Fitting an antibody to a DUF5678 domain

An oily surface studded with charge poses an awkward problem: a binder must cover the hydrocarbon without stranding polar groups away from water. That was the problem here. The target, a DUF5678 domain-containing protein from the DPANN group, offered helices and strands in which leucines and phenylalanines sat beside glutamates.

The target sequence: MEQSQELELLNGFEKDSAWFHEHINKLRGEGFTGRFVAIKGSKPIASGEKMDSVIKEIEKIGENPSFIFIEFVHPEGYTLIL

The starting antibody Fv: VH: QVQLQESGPGLVKPSETLSLTCTVSGGSLFGNRLYWGWIRQPPGKGLEWIGSIDYSGTAYYNPSLKSRVTISVDTSKNQFSLKMNSMTAADTAVYYCARLFELPHPSSSSFYANVIDYWGQGTLVTVSS VL: QSALTQPPSVSGAPGQRVAISCTGSSANIGAGYSVHWYQQLPRTAPKLLIYGNSARRSGVPDRFSGSQSGTSASLVITGLQPEDEADYFCQSLDSSLNAEVFGTGTKVTVL

Predicted starting complex, target first:
Amino acid sequence: MEQSQELELLNGFEKDSAWFHEHINKLRGEGFTGRFVAIKGSKPIASGEKMDSVIKEIEKIGENPSFIFIEFVHPEGYTLIL
Amino acid sequence: QVQLQESGPGLVKPSETLSLTCTVSGGSLFGNRLYWGWIRQPPGKGLEWIGSIDYSGTAYYNPSLKSRVTISVDTSKNQFSLKMNSMTAADTAVYYCARLFELPHPSSSSFYANVIDYWGQGTLVTVSS
Amino acid sequence: QSALTQPPSVSGAPGQRVAISCTGSSANIGAGYSVHWYQQLPRTAPKLLIYGNSARRSGVPDRFSGSQSGTSASLVITGLQPEDEADYFCQSLDSSLNAEVFGTGTKVTVL
């Protein structure tokens, strides 16, 4: 039997990544620009200036960092290449 | 949607240094469990992993190439790069940049190989005098 | 000599089953490292089909399946379709080479 938890990791990561990129401007407007942000259930659950800080915050709220999408909220302009 | 695009010269003279850049769009270099890698494929042949780098700048290299390869990351440009010294005709190949995903730790004794979930379209590099 | 060996080619008629072996060693698959599979259509980049030995990437048809046993892995295609004609590569980690390693590649021909 394939381990269902491992089966969902890459596919789940893809869903969270797609959501993040679709909503990055919303995250900027919420004050997350220049921070790493942990996403669960289509909302931020932790943030920080460094990845290690976000991981610690995830652990403090009882979540496992290995199963949480974390991404950096780039300043506006990273996708404007002419 | 994450996209990766290689850029750099298509022709390199023997003994010179190859320099390639991968531009990541639709996504960030930062991410839990992500590595950014280079893989090459000589024409009509198989695939060879060159090396990978995480967002913090920690790089891992194929030991067969390590003495002449440097991979670097520029987070401000959302790019990562490959330099390969002392090029020879044997280095002629299509060079791919790629995103690698580290599978999570299982509860015990499990082992992982990084999975390549996104590939660039590849760029042919020919080494010729 | 490659760390992961695949047959150079396999073939089948539409609707048939083909299997592609990926033969490794105690330094890679036999050490418990996961096997991933990639499909490379002509003149294109490879794309991920199967990861973690048997998990299908989102969007991959269920006629593709993967398995691992001992020092070897297998990709099986059932209900073979003309669009499955491609090169297929396995991939794992090799602890003695300290490297990600790819199989030698298998061309699938649909007759």

All the structures and outcomes you will meet were computed, and none was measured in an experiment. Residues are numbered sequentially along each chain. We will compare each variant with the parent, meaning the best design up to that point.

Variant 1. We began with light-chain Ser54 to Arg, in CDR-L2. The starting antibody could not be placed reliably on the target, so the serine had no known partner. The predicted interaction was essentially unaffected. Placement stayed uncertain despite the added positive charge, and the edit was dropped.

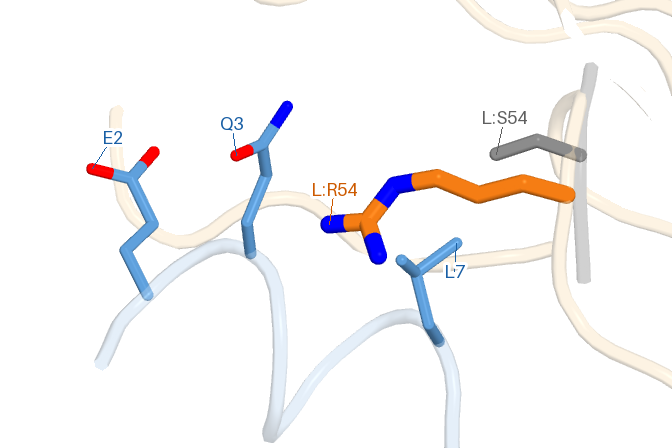
Light-chain Ser54 to Arg with target Glu2, Gln3 and Leu7, the old side chain in gray, the new in orange and the target in blue. Each close-up shows one of several predicted models, with close polar atoms joined by dashes; a bond that most other predictions lack is treated as absent in the text.

Variant 2. Next came heavy-chain Asn32 to Leu and Arg33 to Tyr, in CDR-H1, with light-chain Ser54 to Asn. None had established contacts. This variant lost predicted affinity. It too lacked a dependable pose, so there was no structural explanation to offer.

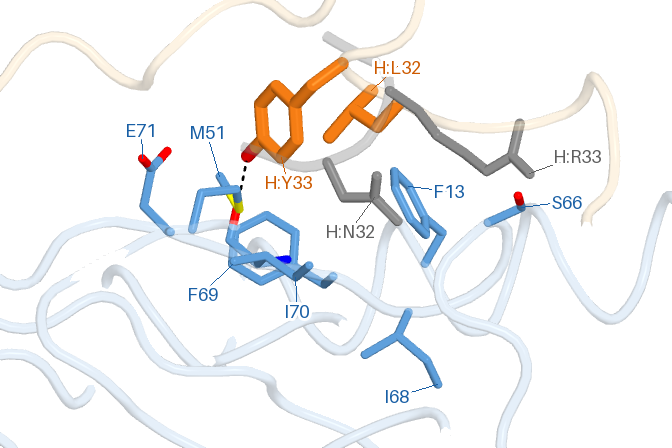
Heavy-chain Asn32 to Leu and Arg33 to Tyr, with target Phe13, Ser66, Ile68 and Ile70.

Variant 3. Heavy-chain Pro104 to Val, in CDR-H3, was combined with light-chain Arg57 to Ser and Ser58 to Phe, again without known partners. With these edits, the binder was predicted to hold the target less firmly. Its position remained unresolved, and no single edit could be blamed.

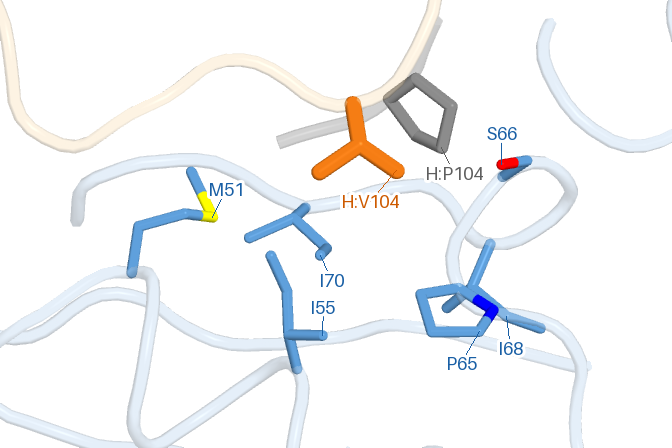
Heavy-chain Pro104 to Val with target Pro65, Ser66 and Ile68, the old binder overlaid on the new pose.

Variant 4. Heavy-chain Gly31 to Ser added a small polar side chain to CDR-H1, whose contacts were still unknown. The modelled interaction hardly changed. No trustworthy pose emerged, and the starting design remained the parent.

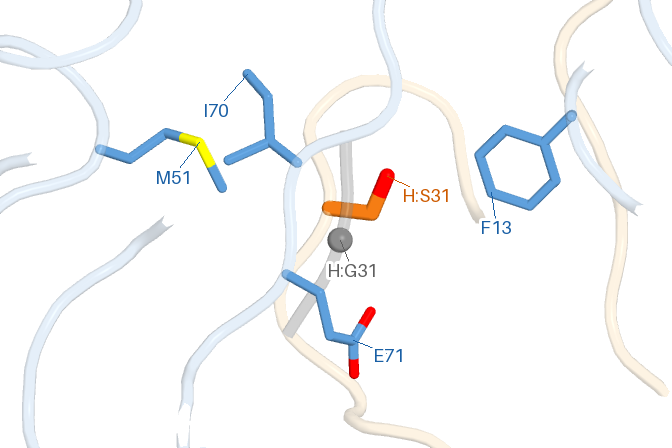
Heavy-chain Gly31 to Ser, with target Phe13, Met51, Ile70 and Glu71.

Variant 5. One position earlier, heavy-chain Phe30 to Met replaced a ring of unknown contacts with a flexible chain. The variant gained a great deal of predicted affinity, and now the complex had a well-defined pose. The methionine nestled against target Phe36, Phe72 and His74, while its backbone hydrogen-bonded to that of Phe72. Presumably it could mould itself to those rings as phenylalanine could not. This became the parent.

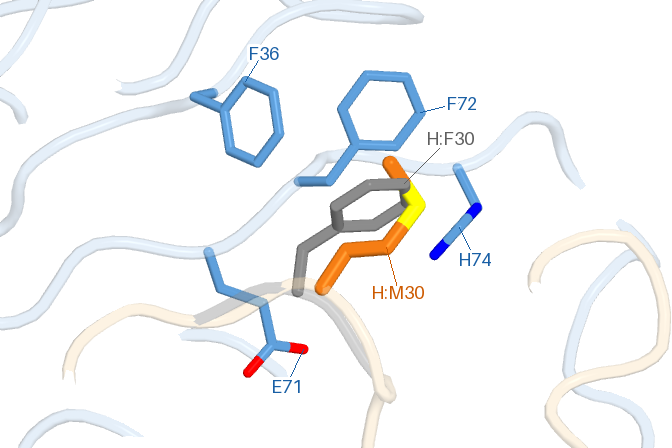
Heavy-chain Phe30 to Met, with target Phe36, Phe72 and His74.

Variant 6. Here the edits were heavy-chain Leu103 to Arg and light-chain Ala55 to Thr and Arg56 to Leu. Leu103 had grazed target Glu6 and Leu9, Ala55 had rested on target Leu7, and the backbone of Arg56 had bonded to target Asn11. The modelled binder held the target far less firmly. The new arginine formed a salt bridge with Glu6 and the threonine stayed on Leu7, but light-chain positions 56 and 58 both lost their backbone bonds to Asn11. An exposed ion pair was perhaps poor compensation for loosening CDR-L2.

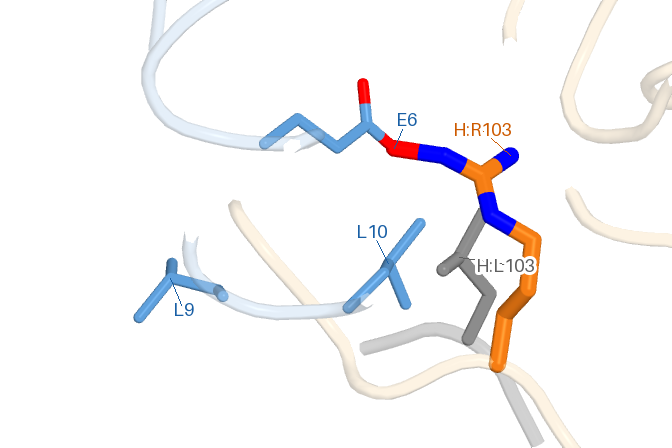
Heavy-chain Leu103 to Arg, with target Glu6, Leu9 and Leu10.

Variant 7. Heavy-chain Arg33 to Ile came with light-chain Tyr51 to His and Ser58 to Arg. On the target, Arg33 had touched Phe13 and bonded to the backbone of Pro65 and Ser66. Tyr51 had covered Leu7 and Leu10 and bonded to the Leu7 backbone, and Ser58 had bonded to Asn11. The predicted interaction suffered badly, and the pose became unreliable. Disturbing hydrogen bonds from both chains at once may have been too much.

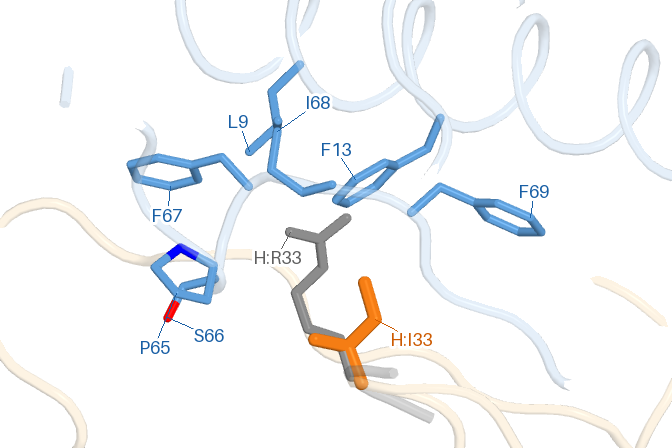
Heavy-chain Arg33 to Ile, with target Phe13, Pro65 and Ser66.

Variant 8. Three heavy-chain edits followed: Gly31 to Ile, Leu34 to Phe and Tyr55 to Thr. The glycine had skimmed target Met51, Ile70 and Glu71, the leucine had met target Phe13, and the tyrosine had leaned on target Phe36. Predicted affinity fell sharply. Ile31 reached Phe69 and Glu71, and Phe34 kept Phe13, but Thr55 made no lasting contact, and heavy-chain Pro106 left target Glu6. Uncovering Phe36 or crowding the glycine's place could each have contributed.

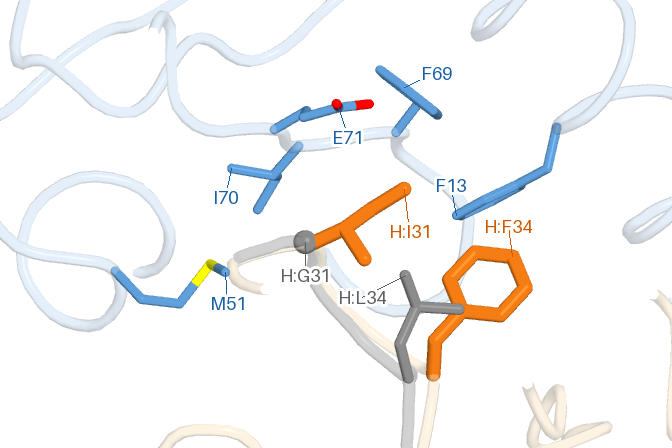
Heavy-chain Gly31 to Ile and Leu34 to Phe, with target Phe13, Phe69 and Glu71.

Variant 9. Light-chain Tyr51 to Asp changed only the framework residue that lay over target Leu7 and Leu10 and bonded to the Leu7 backbone. With aspartate, the binder was expected to hold on much less firmly. The new residue found no stable partner and the pose shifted, pulling heavy-chain Pro104, Pro106 and Asp117 off target Ser66, Glu6 and Leu10, respectively. A short, charged side chain probably could neither cover the leucines nor replace the tyrosine's hydrogen bond.

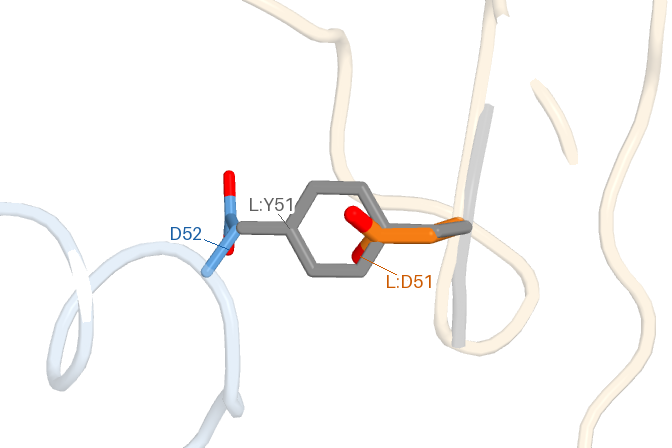
Light-chain Tyr51 to Asp with target Asp52, the old binder overlaid on the new pose.

Variant 10. This one joined heavy-chain Leu34 to Arg, Pro106 to Glu and Tyr118 to Phe. The old residues had touched, in turn, target Phe13, target Met1 and Glu6, and, faintly, target Glu14. The predicted interaction benefited, and all three edits passed into the new parent. Arg34 kept Phe13 while adding a hydrogen bond to the Ile70 backbone and a salt bridge with Glu71. Glu106 only brushed target Asn64 and Phe67, and Phe118 had no regular partner. Light-chain Ser54 gained a bond to target Gln3, while light-chain Tyr51 eased off Leu7 and Arg56 released Asn11. Arginine, with its hydrocarbon stem and charged tip, was the likeliest contributor, though it was not tested alone.

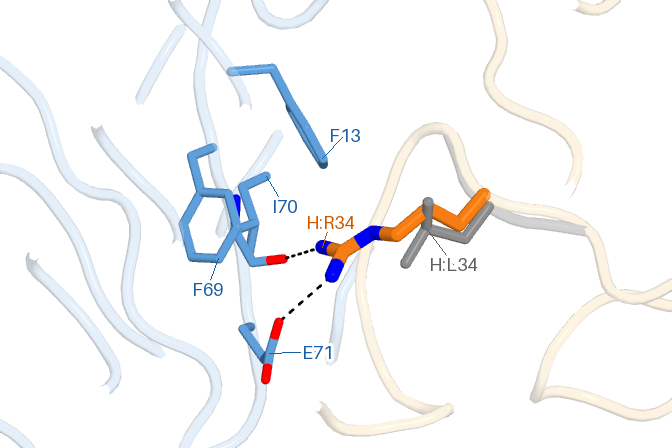
Heavy-chain Leu34 to Arg, with target Phe13, Ile70 and Glu71.

Variant 11. Now consider heavy-chain Asn32 to Thr. The asparagine had sat against target Met51 and Ile70, with side-chain bonds to the backbone of Ile68 and Ile70 and a backbone-to-backbone bond with Ile70. The variant lost much of its predicted affinity. Threonine preserved everything except the bond to Ile68, which suggested that the amide mattered because it could bridge both backbone sites.

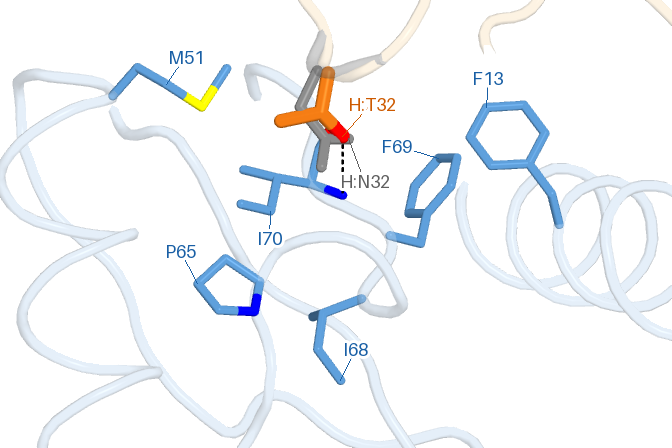
Heavy-chain Asn32 to Thr, with target Met51, Ile68 and Ile70.

Variant 12. The edits were heavy-chain Arg34 to Met, Phe101 to Gln and Pro104 to Trp. On the target, Arg34 had engaged Phe13, Ile70 and Glu71, Phe101 had covered Leu10 and Phe13, and Pro104 had fitted against Leu9, Ser66 and Phe67. The computed grip was far weaker, and the binder could no longer be placed with confidence. The lost charge, the lost ring and the added bulk were all plausible causes.

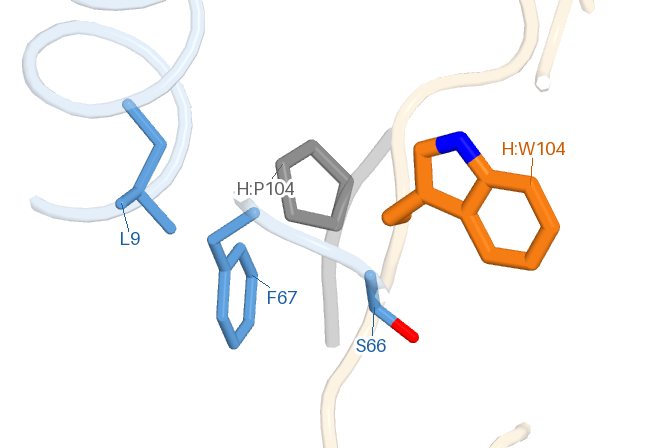
Heavy-chain Pro104 to Trp, with target Leu9, Ser66 and Phe67.

Variant 13. Heavy-chain Gly26 to Thr, Arg33 to Val and Pro104 to Leu came together. Gly26 had grazed target His21 and Leu82. Arg33 had bonded to the backbone of target Ser66 and Ile68, and both it and Pro104 had touched Ser66 and Phe67, with the proline also on Leu9. The modelled interaction suffered heavily, leaving no credible pose. Valine could not make arginine's side-chain bonds, and replacing glycine or proline may have reshaped the loops.

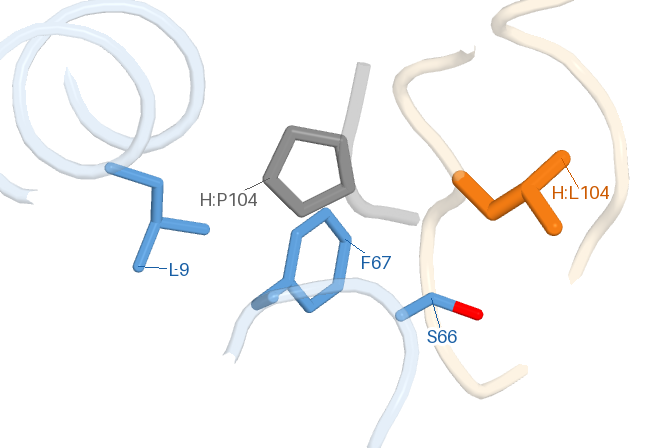
Heavy-chain Pro104 to Leu, with target Leu9, Ser66 and Phe67.

Variant 14. Heavy-chain Met30 to Phe restored the original residue where methionine had met target Phe36, Phe72 and His74. The variant showed a large loss of predicted affinity. The ring retained Phe36, Phe72 and the backbone bond but not His74, which heavy-chain Ser28 now leaned against. That modest change hardly explained the size of the loss, but methionine had now been favored in both directions.

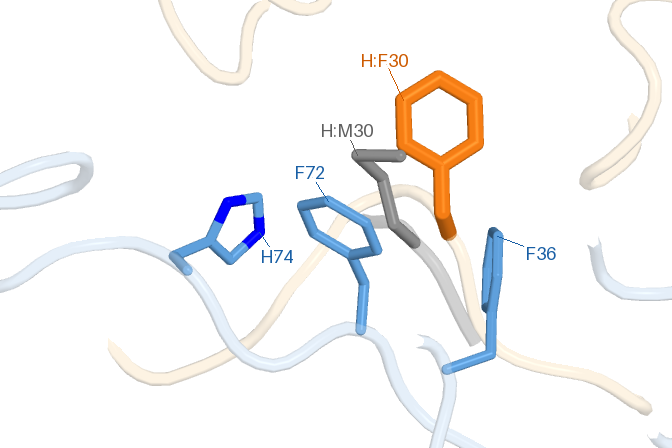
Heavy-chain Met30 to Phe, with target Phe36, Phe72 and His74.

Variant 15. Heavy-chain Phe118 to Tyr was another reversion, at a residue with no persistent contact. With tyrosine, the binder was predicted to hold about as firmly. It merely brushed target Glu14, so this position had probably contributed little to variant 10. The parent kept phenylalanine.

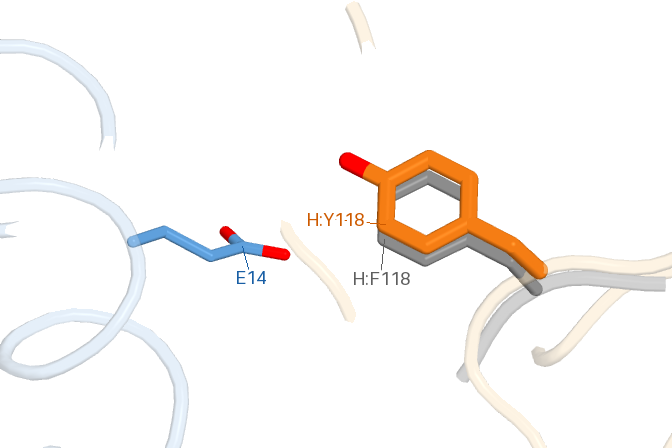
Heavy-chain Phe118 to Tyr, with target Glu14.

Variant 16. Heavy-chain Ala113 to Glu and Asp117 to Thr accompanied light-chain Arg57 to Phe. Ala113 had no lasting partner. Asp117 had touched target Leu10 with its charge close to target Glu14, and Arg57 had formed a salt bridge with that glutamate. The predicted interaction benefited, making this the parent. Glu113 stayed clear, Thr117 kept Leu10, and Phe57 covered Leu10 and Glu14. Heavy-chain Arg99 took over the salt bridge, heavy-chain Phe118 settled against Glu14, and heavy-chain Arg34 reached target Phe69, although light-chain Ser54 let go of target Gln3. Less repulsion and better cover for the leucine may both have helped.

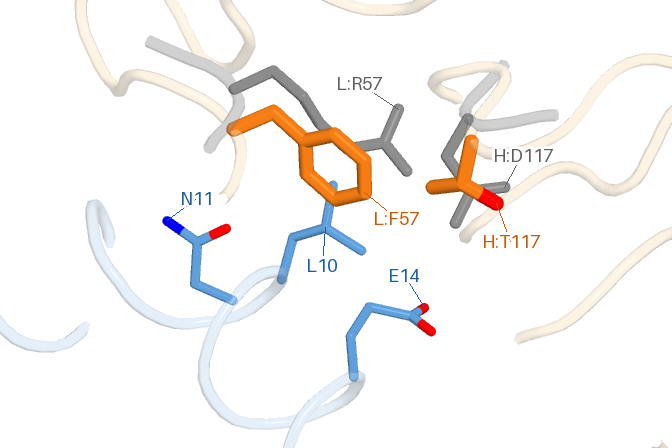
Light-chain Arg57 to Phe and heavy-chain Asp117 to Thr, with target Leu10 and Glu14.

Variant 17. Heavy-chain Arg99 to Gly and Phe118 to Leu changed two partners of target Glu14. Light-chain Tyr51 to Glu changed a residue that now lay along target Leu7, Leu10 and Asn11, hydrogen-bonding to their backbone and the Asn11 side chain. The variant lost predicted affinity steeply, and its pose became uncertain. Removing a positive charge and adding a negative one probably suited this acidic helix poorly.

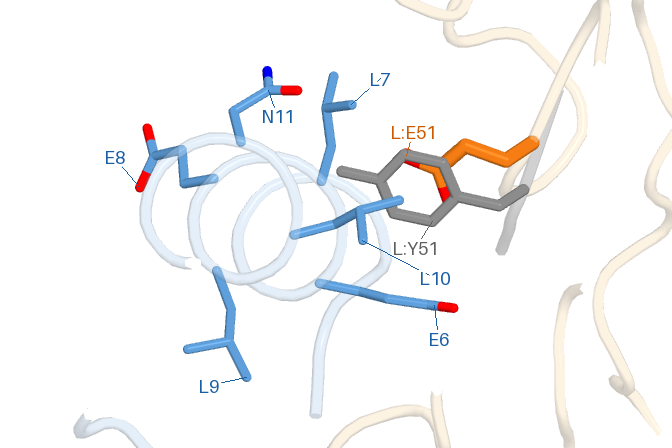
Light-chain Tyr51 to Glu, with target Leu7, Leu10 and Asn11.

Variant 18. Heavy-chain Ser28 to Tyr was combined with light-chain Arg56 to Tyr and Phe57 to Ser. On the target, Ser28 had bonded to Glu71 and His74, the Arg56 backbone had bonded to Asn11, and Phe57 had covered Leu10 and Glu14. The modelled binder held less firmly. Tyr28 spread over target His21, Glu71, His74, Tyr78, Thr79 and Leu82, but without the serine's bonds, and both new light-chain residues were disengaged. Elsewhere, heavy-chain Arg33 met target Phe67 and light-chain Ser34 bonded to target Glu6, while other contacts with target Asn11, Glu14 and Tyr78 were lost. Broader contact apparently did not repay the losses.

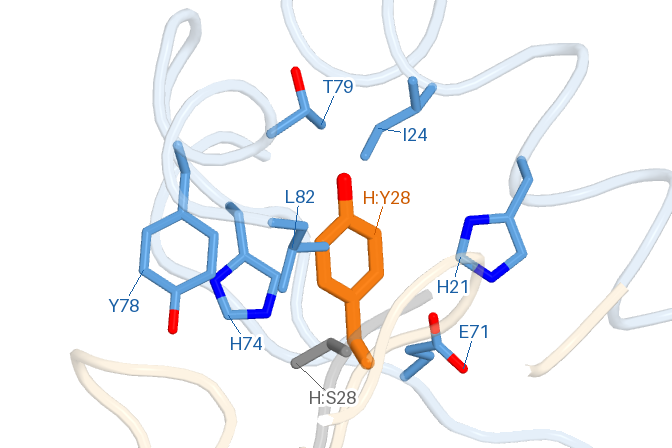
Heavy-chain Ser28 to Tyr, with target His21, Glu71, His74 and Tyr78.

The best design was therefore variant 16, with a confidently modelled interface and far stronger predicted binding than the start. It carried heavy-chain Met30, Arg34, Glu106, Glu113, Thr117 and Phe118, and light-chain Phe57.

Its sequence: VH: QVQLQESGPGLVKPSETLSLTCTVSGGSLMGNRRYWGWIRQPPGKGLEWIGSIDYSGTAYYNPSLKSRVTISVDTSKNQFSLKMNSMTAADTAVYYCARLFELPHESSSSFYENVITFWGQGTLVTVSS VL: QSALTQPPSVSGAPGQRVAISCTGSSANIGAGYSVHWYQQLPRTAPKLLIYGNSARFSGVPDRFSGSQSGTSASLVITGLQPEDEADYFCQSLDSSLNAEVFGTGTKVTVL

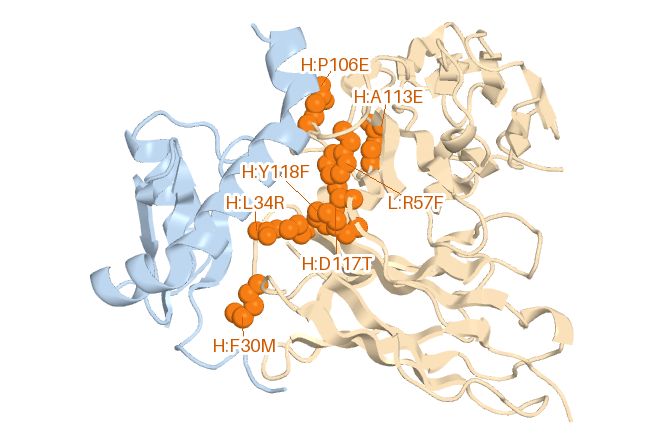
The final complex, with the target pale blue, the binder pale orange and side chains that differ from the start as orange spheres.

So what did this target want? Along its strands, the predictions favored a CDR-H1 that paired with the backbone. The firmest evidence was for flexible methionine at heavy-chain 30, against target Phe36 and Phe72, and an amide at heavy-chain 32, bridging target Ile68 and Ile70. Evidence from combined edits also supported heavy-chain arginines at 33 and 34, reaching the target backbone and Glu71, with serine at 28 and tyrosine at 55.

Along the helix, the predictions favored aromatic cover for target Leu7, Leu9 and Leu10. Light-chain Tyr51, which also supplied hydrogen bonds, had the most direct support, joined by light-chain Phe57, heavy-chain Phe101 and the compact heavy-chain Pro104. Target Asn11 was served by the CDR-L2 backbone, and target Glu14 by heavy-chain Arg99 with a neutral residue at heavy-chain 117.

The predictions argued against an acid at light-chain 51, phenylalanine at heavy-chain 30 and threonine at heavy-chain 32, and more generally against giving up backbone hydrogen bonds for extra bulk or an exposed salt bridge.